The target is a bacterial gamma-butyrobetaine hydroxylase-like N-terminal domain-containing protein.

Target sequence: MASPSSWQPLGEFLVVVWDDGHESYYPLEELRRACPCAGCSGEPDLFGRLSVGPKPQYLPASFQIRSINPIGNYALQPTWMDNHSYGIWTFERLRAICPCQECRSS

Starting antibody Fv, with heavy and light chains each numbered sequentially: VH: EVQLVQSGAEVKKPGSSVKVSCKASGGTFRDYGISWVRQAPGQGLEWMGGIIPLVDATNYAQKFQGRVTITADESTSTAYMELSSLRSEDTAVYYCARLPGITSKYDPSWGQGTLVTVSS VL: NFMLTQPHSVSESPGKTVTISCTRSSGSIKKHAVYWYQQRPGSAPTTVIYRNKKRPSGVPDRFSGSIDSSSNSASLTISGLKTEDEADYYCQSRDSSIFTPVFGGGTKLTVL

Structure prediction before any mutation:
Amino acid sequence: MASPSSWQPLGEFLVVVWDDGHESYYPLEELRRACPCAGCSGEPDLFGRLSVGPKPQYLPASFQIRSINPIGNYALQPTWMDNHSYGIWTFERLRAICPCQECRSS
Amino acid sequence: EVQLVQSGAEVKKPGSSVKVSCKASGGTFRDYGISWVRQAPGQGLEWMGGIIPLVDATNYAQKFQGRVTITADESTSTAYMELSSLRSEDTAVYYCARLPGITSKYDPSWGQGTLVTVSS
Amino acid sequence: NFMLTQPHSVSESPGKTVTISCTRSSGSIKKHAVYWYQQRPGSAPTTVIYRNKKRPSGVPDRFSGSIDSSSNSASLTISGLKTEDEADYYCQSRDSSIFTPVFGGGTKLTVL
């Protein structure tokens, strides 16, 4: 499995460069709305945790990334400018949702 | 297939500027990173900078910072490289090149090159 | 910043095999994909290997690319050499910056 060699928010995208040379451009709004955490998805998160409370309310800051931390050798954890940081994005999940034609057709 | 076609050769005097164009055809222009690479006579390839129109991002090699400006016009699918304060050492063939990007079906491609000669 | 070091020149006879090395001075060669370009005299470069070992359509299978993590290097191998393979060959990789490609110094291949 390929893994990210670099990642950076640029404009309205998160750009991930993979060690196999592939480049993924994730629209930030779509990435935020697809956040896998329990609060955003309504499903248990990667660690089986559930969130209770109202659905997320989005602000312009909700779609801007403050920072991204790698989690072990398997995931990225973005912190958004609205301070949301609960999404754990596995490399497998990131690659699976890459919007490019090659990744969609495989 | 994606093709890159560059503007024609130019002869320039020292201290002037040159602006080379690179028109892309095929594919979706804003999805490409376009790099500019030059090659002086008998020398190797030297990266000058690049642009990714999709994210409105530009980056320049430190050697050229302050003298090079790279832009793109999405309506014409054209990238531009302008090099100012020309010297005889800037005599080179200037290439635009598309690196593999979001649409991985496209092979990397190079423009045909633009000879810029700086002489007094 | 890092460098990609190639031999200045290599030569070999038609029908034989040549390997051109590309050694990365810092950071891991396997973390950043390697590309190989062929440039015949008077022509623009063309890609012969992308993403370490893939060939664009139209490139013969006698061209192959490989990565060696132990020497922190990439290699272009050309088997069954033909006189038309006489050209300059450049490797290219990236640093951690998305926009910063780095070229090797180039290798002149002479086919005797």

All structures and binding changes here are predictions, not measurements.

## Heavy 55, light 35

What happens when heavy p.Val55Tyr is paired with light p.Tyr35Leu?

The predicted effect is strongly negative, so the starting design remains the running best. Heavy Val55 nestles against target Leu10, Phe13 and Tyr25, while light Tyr35 only grazes target Gly21. Tyrosine may be too bulky for valine's hydrophobic site, but the new pose is uncertain and neither mutation is tested alone.

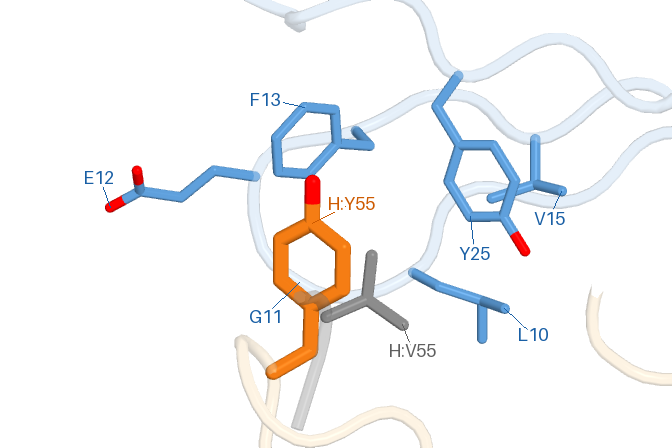
Heavy p.Val55Tyr overlaid on the earlier pose, with the old side chain gray, the new orange, and target residues including Leu10, Phe13 and Tyr25 blue. Each close-up shows one of several predicted models, with close polar atoms joined by dashes; only those that persist from model to model count as bonds in the text.

## Light 99

What does light p.Phe99Ser do?

It is predicted to impair binding and is dropped. In CDR-L3, Phe99 rests on target Leu10. A small, polar serine probably cannot replace that hydrophobic contact, though the design cannot be placed reliably.

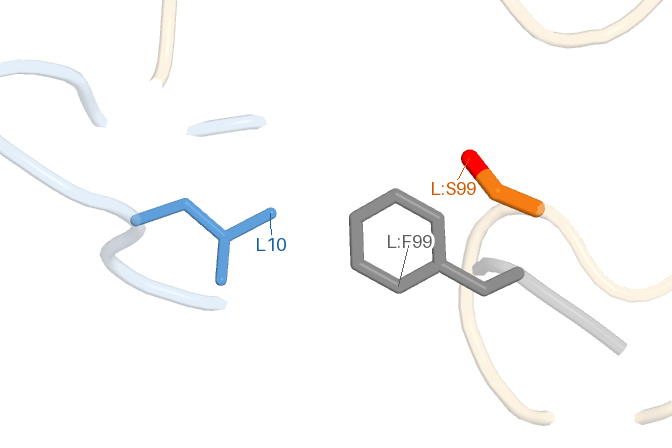
Light p.Phe99Ser beside target Leu10.

## Heavy 102, light 51

How do heavy p.Ile102Leu and light p.Arg51Phe fare?

Their predicted effect is negative, and neither is kept. Heavy Ile102 lies against target Tyr25. Light Arg51, although near the like-charged target Arg95, forms salt bridges with target Asp20 and Glu102. Phenylalanine cannot pair with these acids, a plausible cost, but no dependable pose shows it.

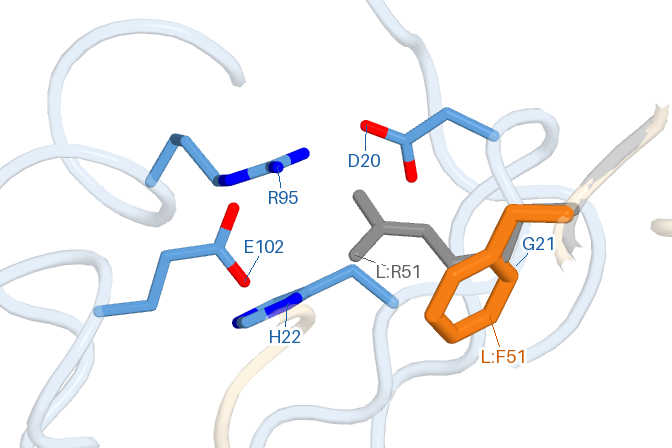
Light p.Arg51Phe overlaid on the earlier pose near target Asp20, Arg95 and Glu102.

## Heavy 54 and 55, light 33

What follows from heavy p.Leu54Ile and p.Val55Ile with light p.Ala33Gly?

This design is predicted to impair binding greatly and is set aside. In CDR-H2, Leu54 and Val55 cover target Phe13 and Tyr25, while light Ala33 brushes the target's Asp19 to Gly21 loop. Isoleucines could alter the fit and glycine could loosen CDR-L1, but the new contacts are unresolved.

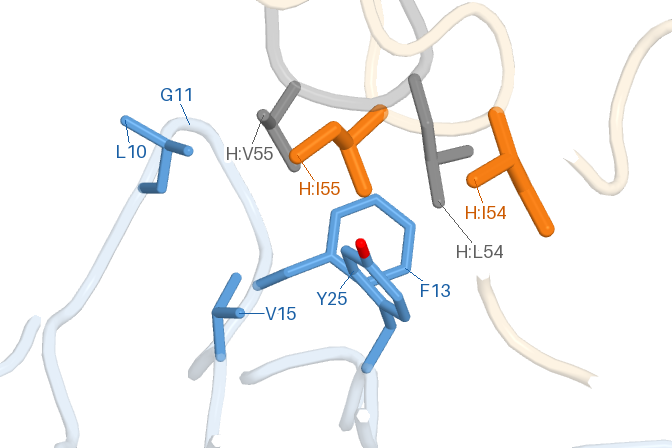
Heavy p.Leu54Ile and p.Val55Ile near target Leu10, Phe13 and Tyr25.

## Light 31, 33 and 51

What about light p.Lys31Tyr, p.Ala33Glu and p.Arg51Thr?

A large negative effect is predicted, leaving the running best unchanged. Light Lys31 hydrogen-bonds with target Pro4 and Ser5. No reliable pose emerges, but removing light Arg51's positive charge while adding glutamate near target Asp19 and Asp20 may suit this acidic loop poorly.

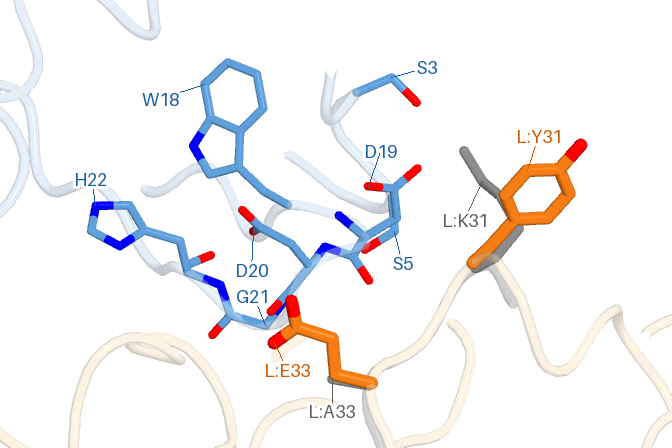
Light p.Lys31Tyr and p.Ala33Glu overlaid on the earlier pose near target Ser5, Asp19 and Asp20.

## Heavy 54 and 55

What do heavy p.Leu54Ile and p.Val55Ile do by themselves?

They are predicted to impair binding and are discarded. The pose is uncertain, but both positions stay hydrophobic, so shape probably matters around target Phe13 and Tyr25. The setback is smaller than with light p.Ala33Gly included, suggesting that glycine adds its own cost.

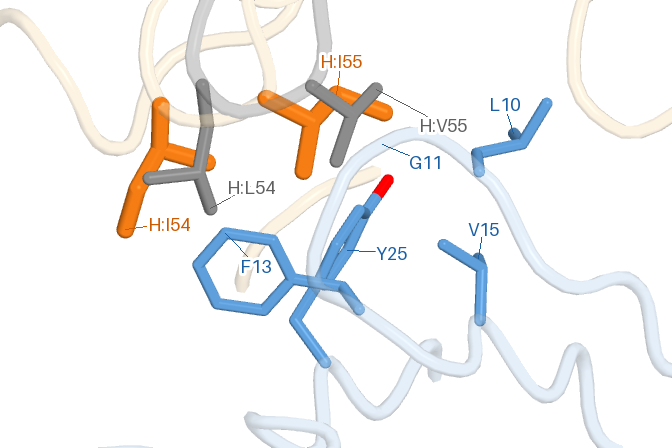
Heavy p.Leu54Ile and p.Val55Ile beside target Leu10, Phe13 and Tyr25.

## Heavy 52, light 31 and 33

How does heavy p.Ile52Met combine with light p.Lys31His and p.Ala33Tyr?

The predicted effect is strongly negative, so the starting design stays. Heavy Ile52 skims target Tyr25, and light Lys31 reaches the backbone of target Pro4. Histidine might lose that hydrogen bond, and tyrosine at light 33 might crowd the loop around target Asp20, but the new arrangement is too uncertain to tell.

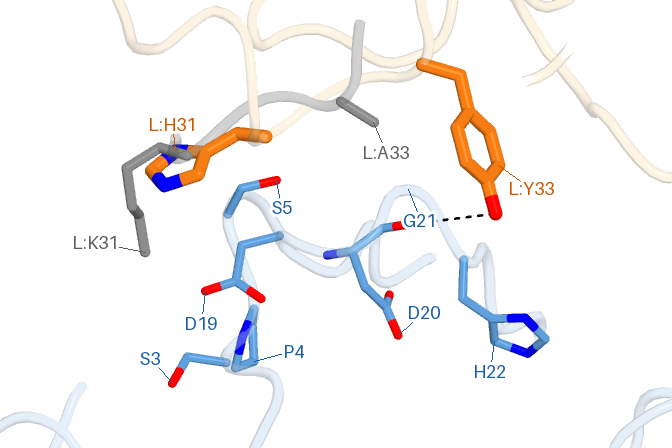
Light p.Lys31His and p.Ala33Tyr near target Pro4, Ser5 and Asp20.

## Heavy 100

What does heavy p.Pro100His change?

It is predicted to improve binding and gives a new running best. Like proline, histidine only grazes target Glu23. However, the backbone of neighbouring heavy Gly101 now hydrogen-bonds to that glutamate, and light Arg51 settles against target His22. Removing proline's rigid ring may let CDR-H3 adjust its fit.

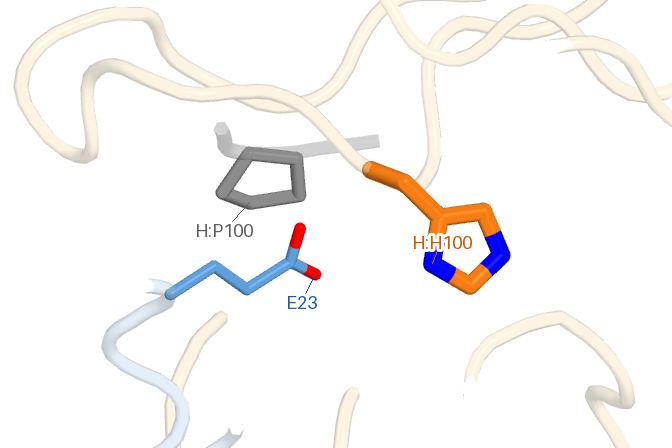
Heavy p.Pro100His beside target Glu23, with the old binder overlaid on the new pose.

## Heavy 54 and 102, light 31

What comes of heavy p.Leu54Phe and p.Ile102Ala with light p.Lys31Gly?

Together they are predicted to impair binding severely, and none is kept. Heavy Phe54 still meets target Phe13 and Tyr25, and light Gly31 retains its backbone hydrogen bond to target Ser5. But heavy Ala102 loses isoleucine's packing against target Tyr25, and light Arg51 loses its salt bridge to target Asp20. These losses may outweigh heavy Thr103's new contact with target Cys100.

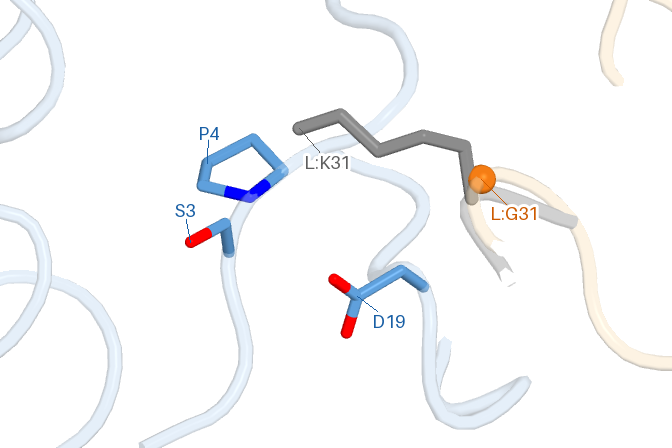
Light p.Lys31Gly near target Ser3, Pro4 and Asp19.

## Heavy 55, 102 and 104

How do heavy p.Val55Tyr, p.Ile102Val and p.Ser104Gly fare?

Their predicted effect is very negative, and the running best holds. Heavy Val55 and Ile102 both press on target Tyr25, whereas heavy Ser104 here just brushes target Glu102. Enlarging one hydrophobic residue while shrinking the other could spoil the packing, although no trustworthy pose confirms this.

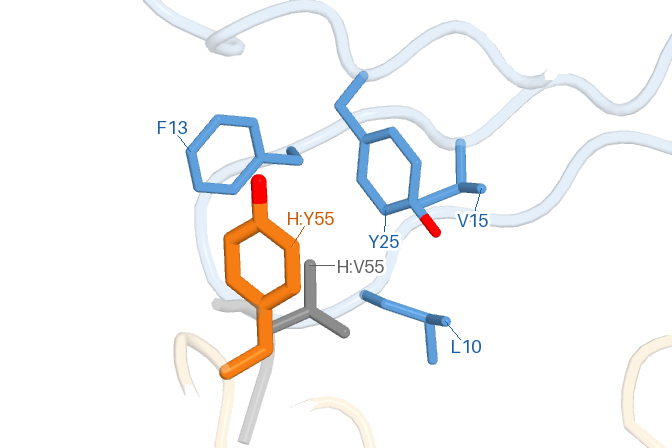
Heavy p.Val55Tyr overlaid on the earlier pose near target Leu10, Phe13 and Tyr25.

## Heavy 105, light 94 and 98

What happens with heavy p.Lys105Arg plus light p.Arg94Tyr and p.Ile98Leu?

The combination is predicted to impair binding greatly and is dropped. Beforehand, heavy Lys105 leans on target Glu102, light Arg94 pairs with target Glu23, and light Ile98 covers target Gln8, Val15 and Val17. Lost charge pairing or altered shape could contribute, but without a reliable pose the cause stays open.

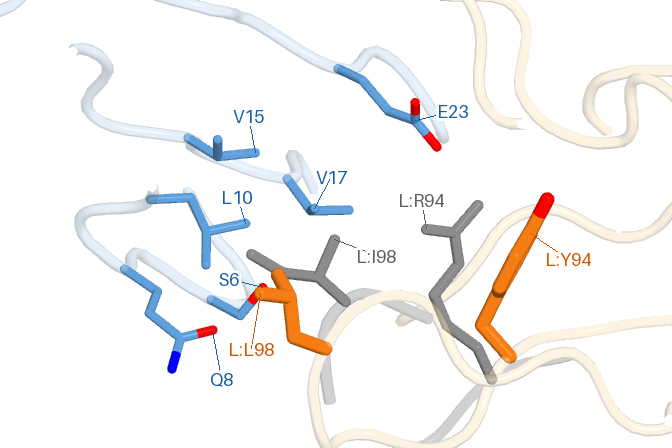
Light p.Arg94Tyr and p.Ile98Leu near target Gln8, Val15, Val17 and Glu23.

## Light 96, 97 and 101

What do light p.Ser96Asn, p.Ser97Asp and p.Pro101Arg do?

The predicted effect is positive, and all three enter the running best. Light Arg101 forms a salt bridge with target Glu23 where proline had no steady contact. Light Asn96 turns a faint touch on target Ser6 into packing and a backbone hydrogen bond, while light Asp97 merely grazes target Gln8. The added charge pairing plausibly helps, though no mutation is isolated.

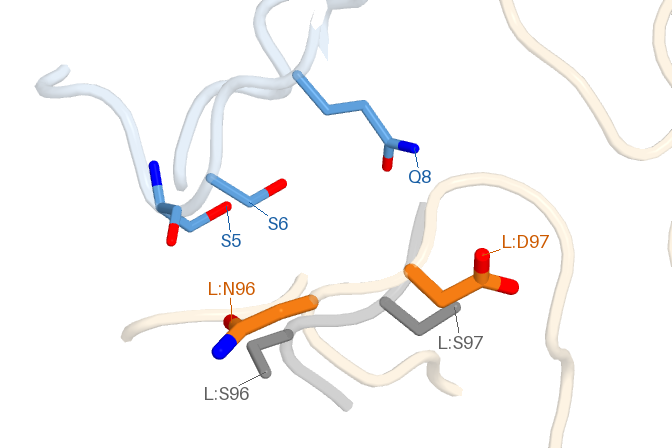
Light p.Ser96Asn and p.Ser97Asp near target Ser5, Ser6 and Gln8.

## Light 32 and 94

What about light p.His32Tyr with p.Arg94Gln?

The pair is predicted to improve binding and is carried forward. Where histidine hardly reaches target Ser5, light Tyr32 hydrogen-bonds to its backbone and spreads over target Ser5, Ser6 and Val17. Light Ile98 also gains a backbone hydrogen bond to target Gln8. Light Gln94 gives up the salt bridge to target Glu23, perhaps tolerably because light Arg101 supplies one.

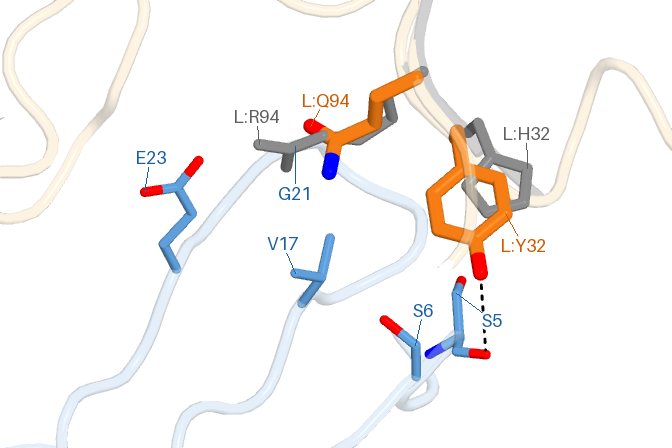
Light p.His32Tyr and p.Arg94Gln near target Ser5, Ser6, Val17 and Glu23.

## Heavy 55, 102 and 104 again

What follows from heavy p.Val55His, p.Ile102Met and p.Ser104His?

A strongly negative effect is predicted, so the running best stands. Heavy His55 meets target Glu12 and Phe13 but loses target Leu10 and Tyr25. Heavy Met102 keeps contact with target Tyr25, while heavy His104 loses serine's hydrogen bond to target Glu102. Poorer coverage of the hydrophobic patch may explain part of the loss.

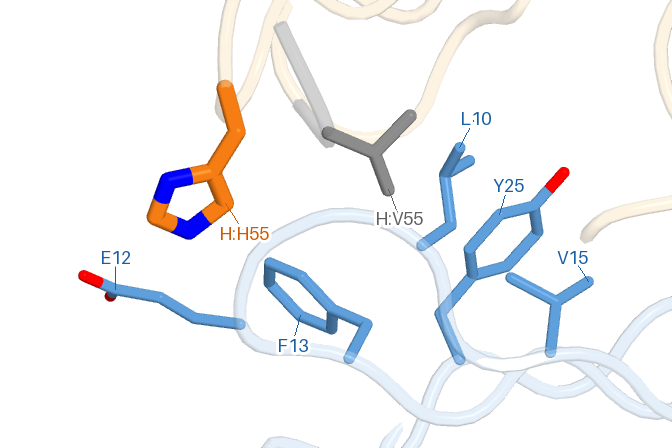
Heavy p.Val55His near target Leu10, Glu12, Phe13 and Tyr25.

## Heavy 104

What does heavy p.Ser104Gly do alone?

Its predicted effect is roughly neutral, and the running best keeps serine. Glycine loses the hydrogen bond and packing with target Glu102 and only skims target Cys100. A new hydrogen bond between the backbones of heavy Thr103 and target Gln101 may compensate.

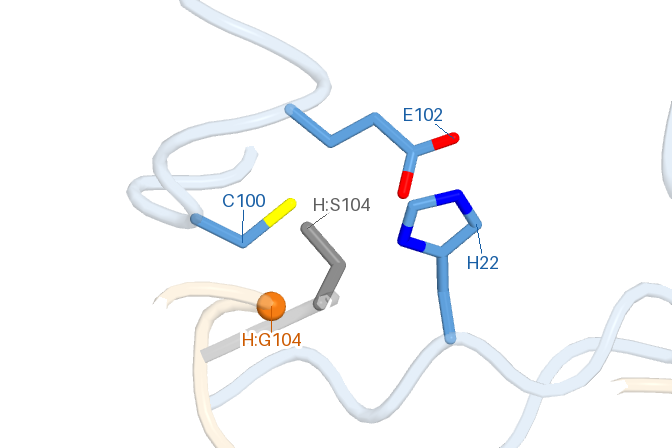
Heavy p.Ser104Gly near target His22, Cys100 and Glu102.

## The overall best

The best design carries heavy p.Pro100His and light p.His32Tyr, p.Arg94Gln, p.Ser96Asn, p.Ser97Asp and p.Pro101Arg. Together these are predicted to improve binding greatly over the start, with a confidently modelled interface.

Final sequence: VH: EVQLVQSGAEVKKPGSSVKVSCKASGGTFRDYGISWVRQAPGQGLEWMGGIIPLVDATNYAQKFQGRVTITADESTSTAYMELSSLRSEDTAVYYCARLHGITSKYDPSWGQGTLVTVSS VL: NFMLTQPHSVSESPGKTVTISCTRSSGSIKKYAVYWYQQRPGSAPTTVIYRNKKRPSGVPDRFSGSIDSSSNSASLTISGLKTEDEADYYCQSQDNDIFTRVFGGGTKLTVL

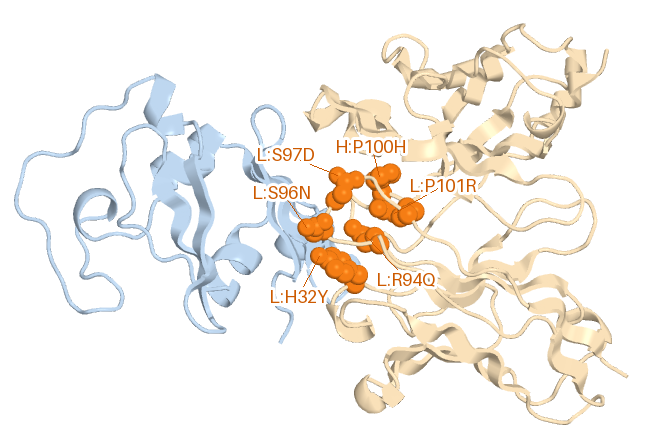
The final complex, with the target pale blue, the binder pale orange and the changed side chains as orange spheres.

What does this target want from a binder?

The predictions favor closely fitted aliphatic side chains on target Leu10, Phe13 and Tyr25, supplied by heavy Leu54, Val55 and Ile102, with light Ile98 and aromatic Phe99 extending the hydrophobic cover. They favor positive partners for the target's acids: light Arg51 for Asp20 and Glu102, and light Arg101 for Glu23. They also favor a hydrogen-bonding aromatic at light 32, tested only alongside light Gln94, and histidine over proline at heavy 100. Heavy 104 accepts serine or glycine.

The predictions argue against serine at light 99 and paired isoleucines at heavy 54 and 55. Rings at heavy 55 and replacements for heavy Ile102 or light Lys31, Ala33 and Arg51 also look best avoided, though that evidence comes only from combined mutations.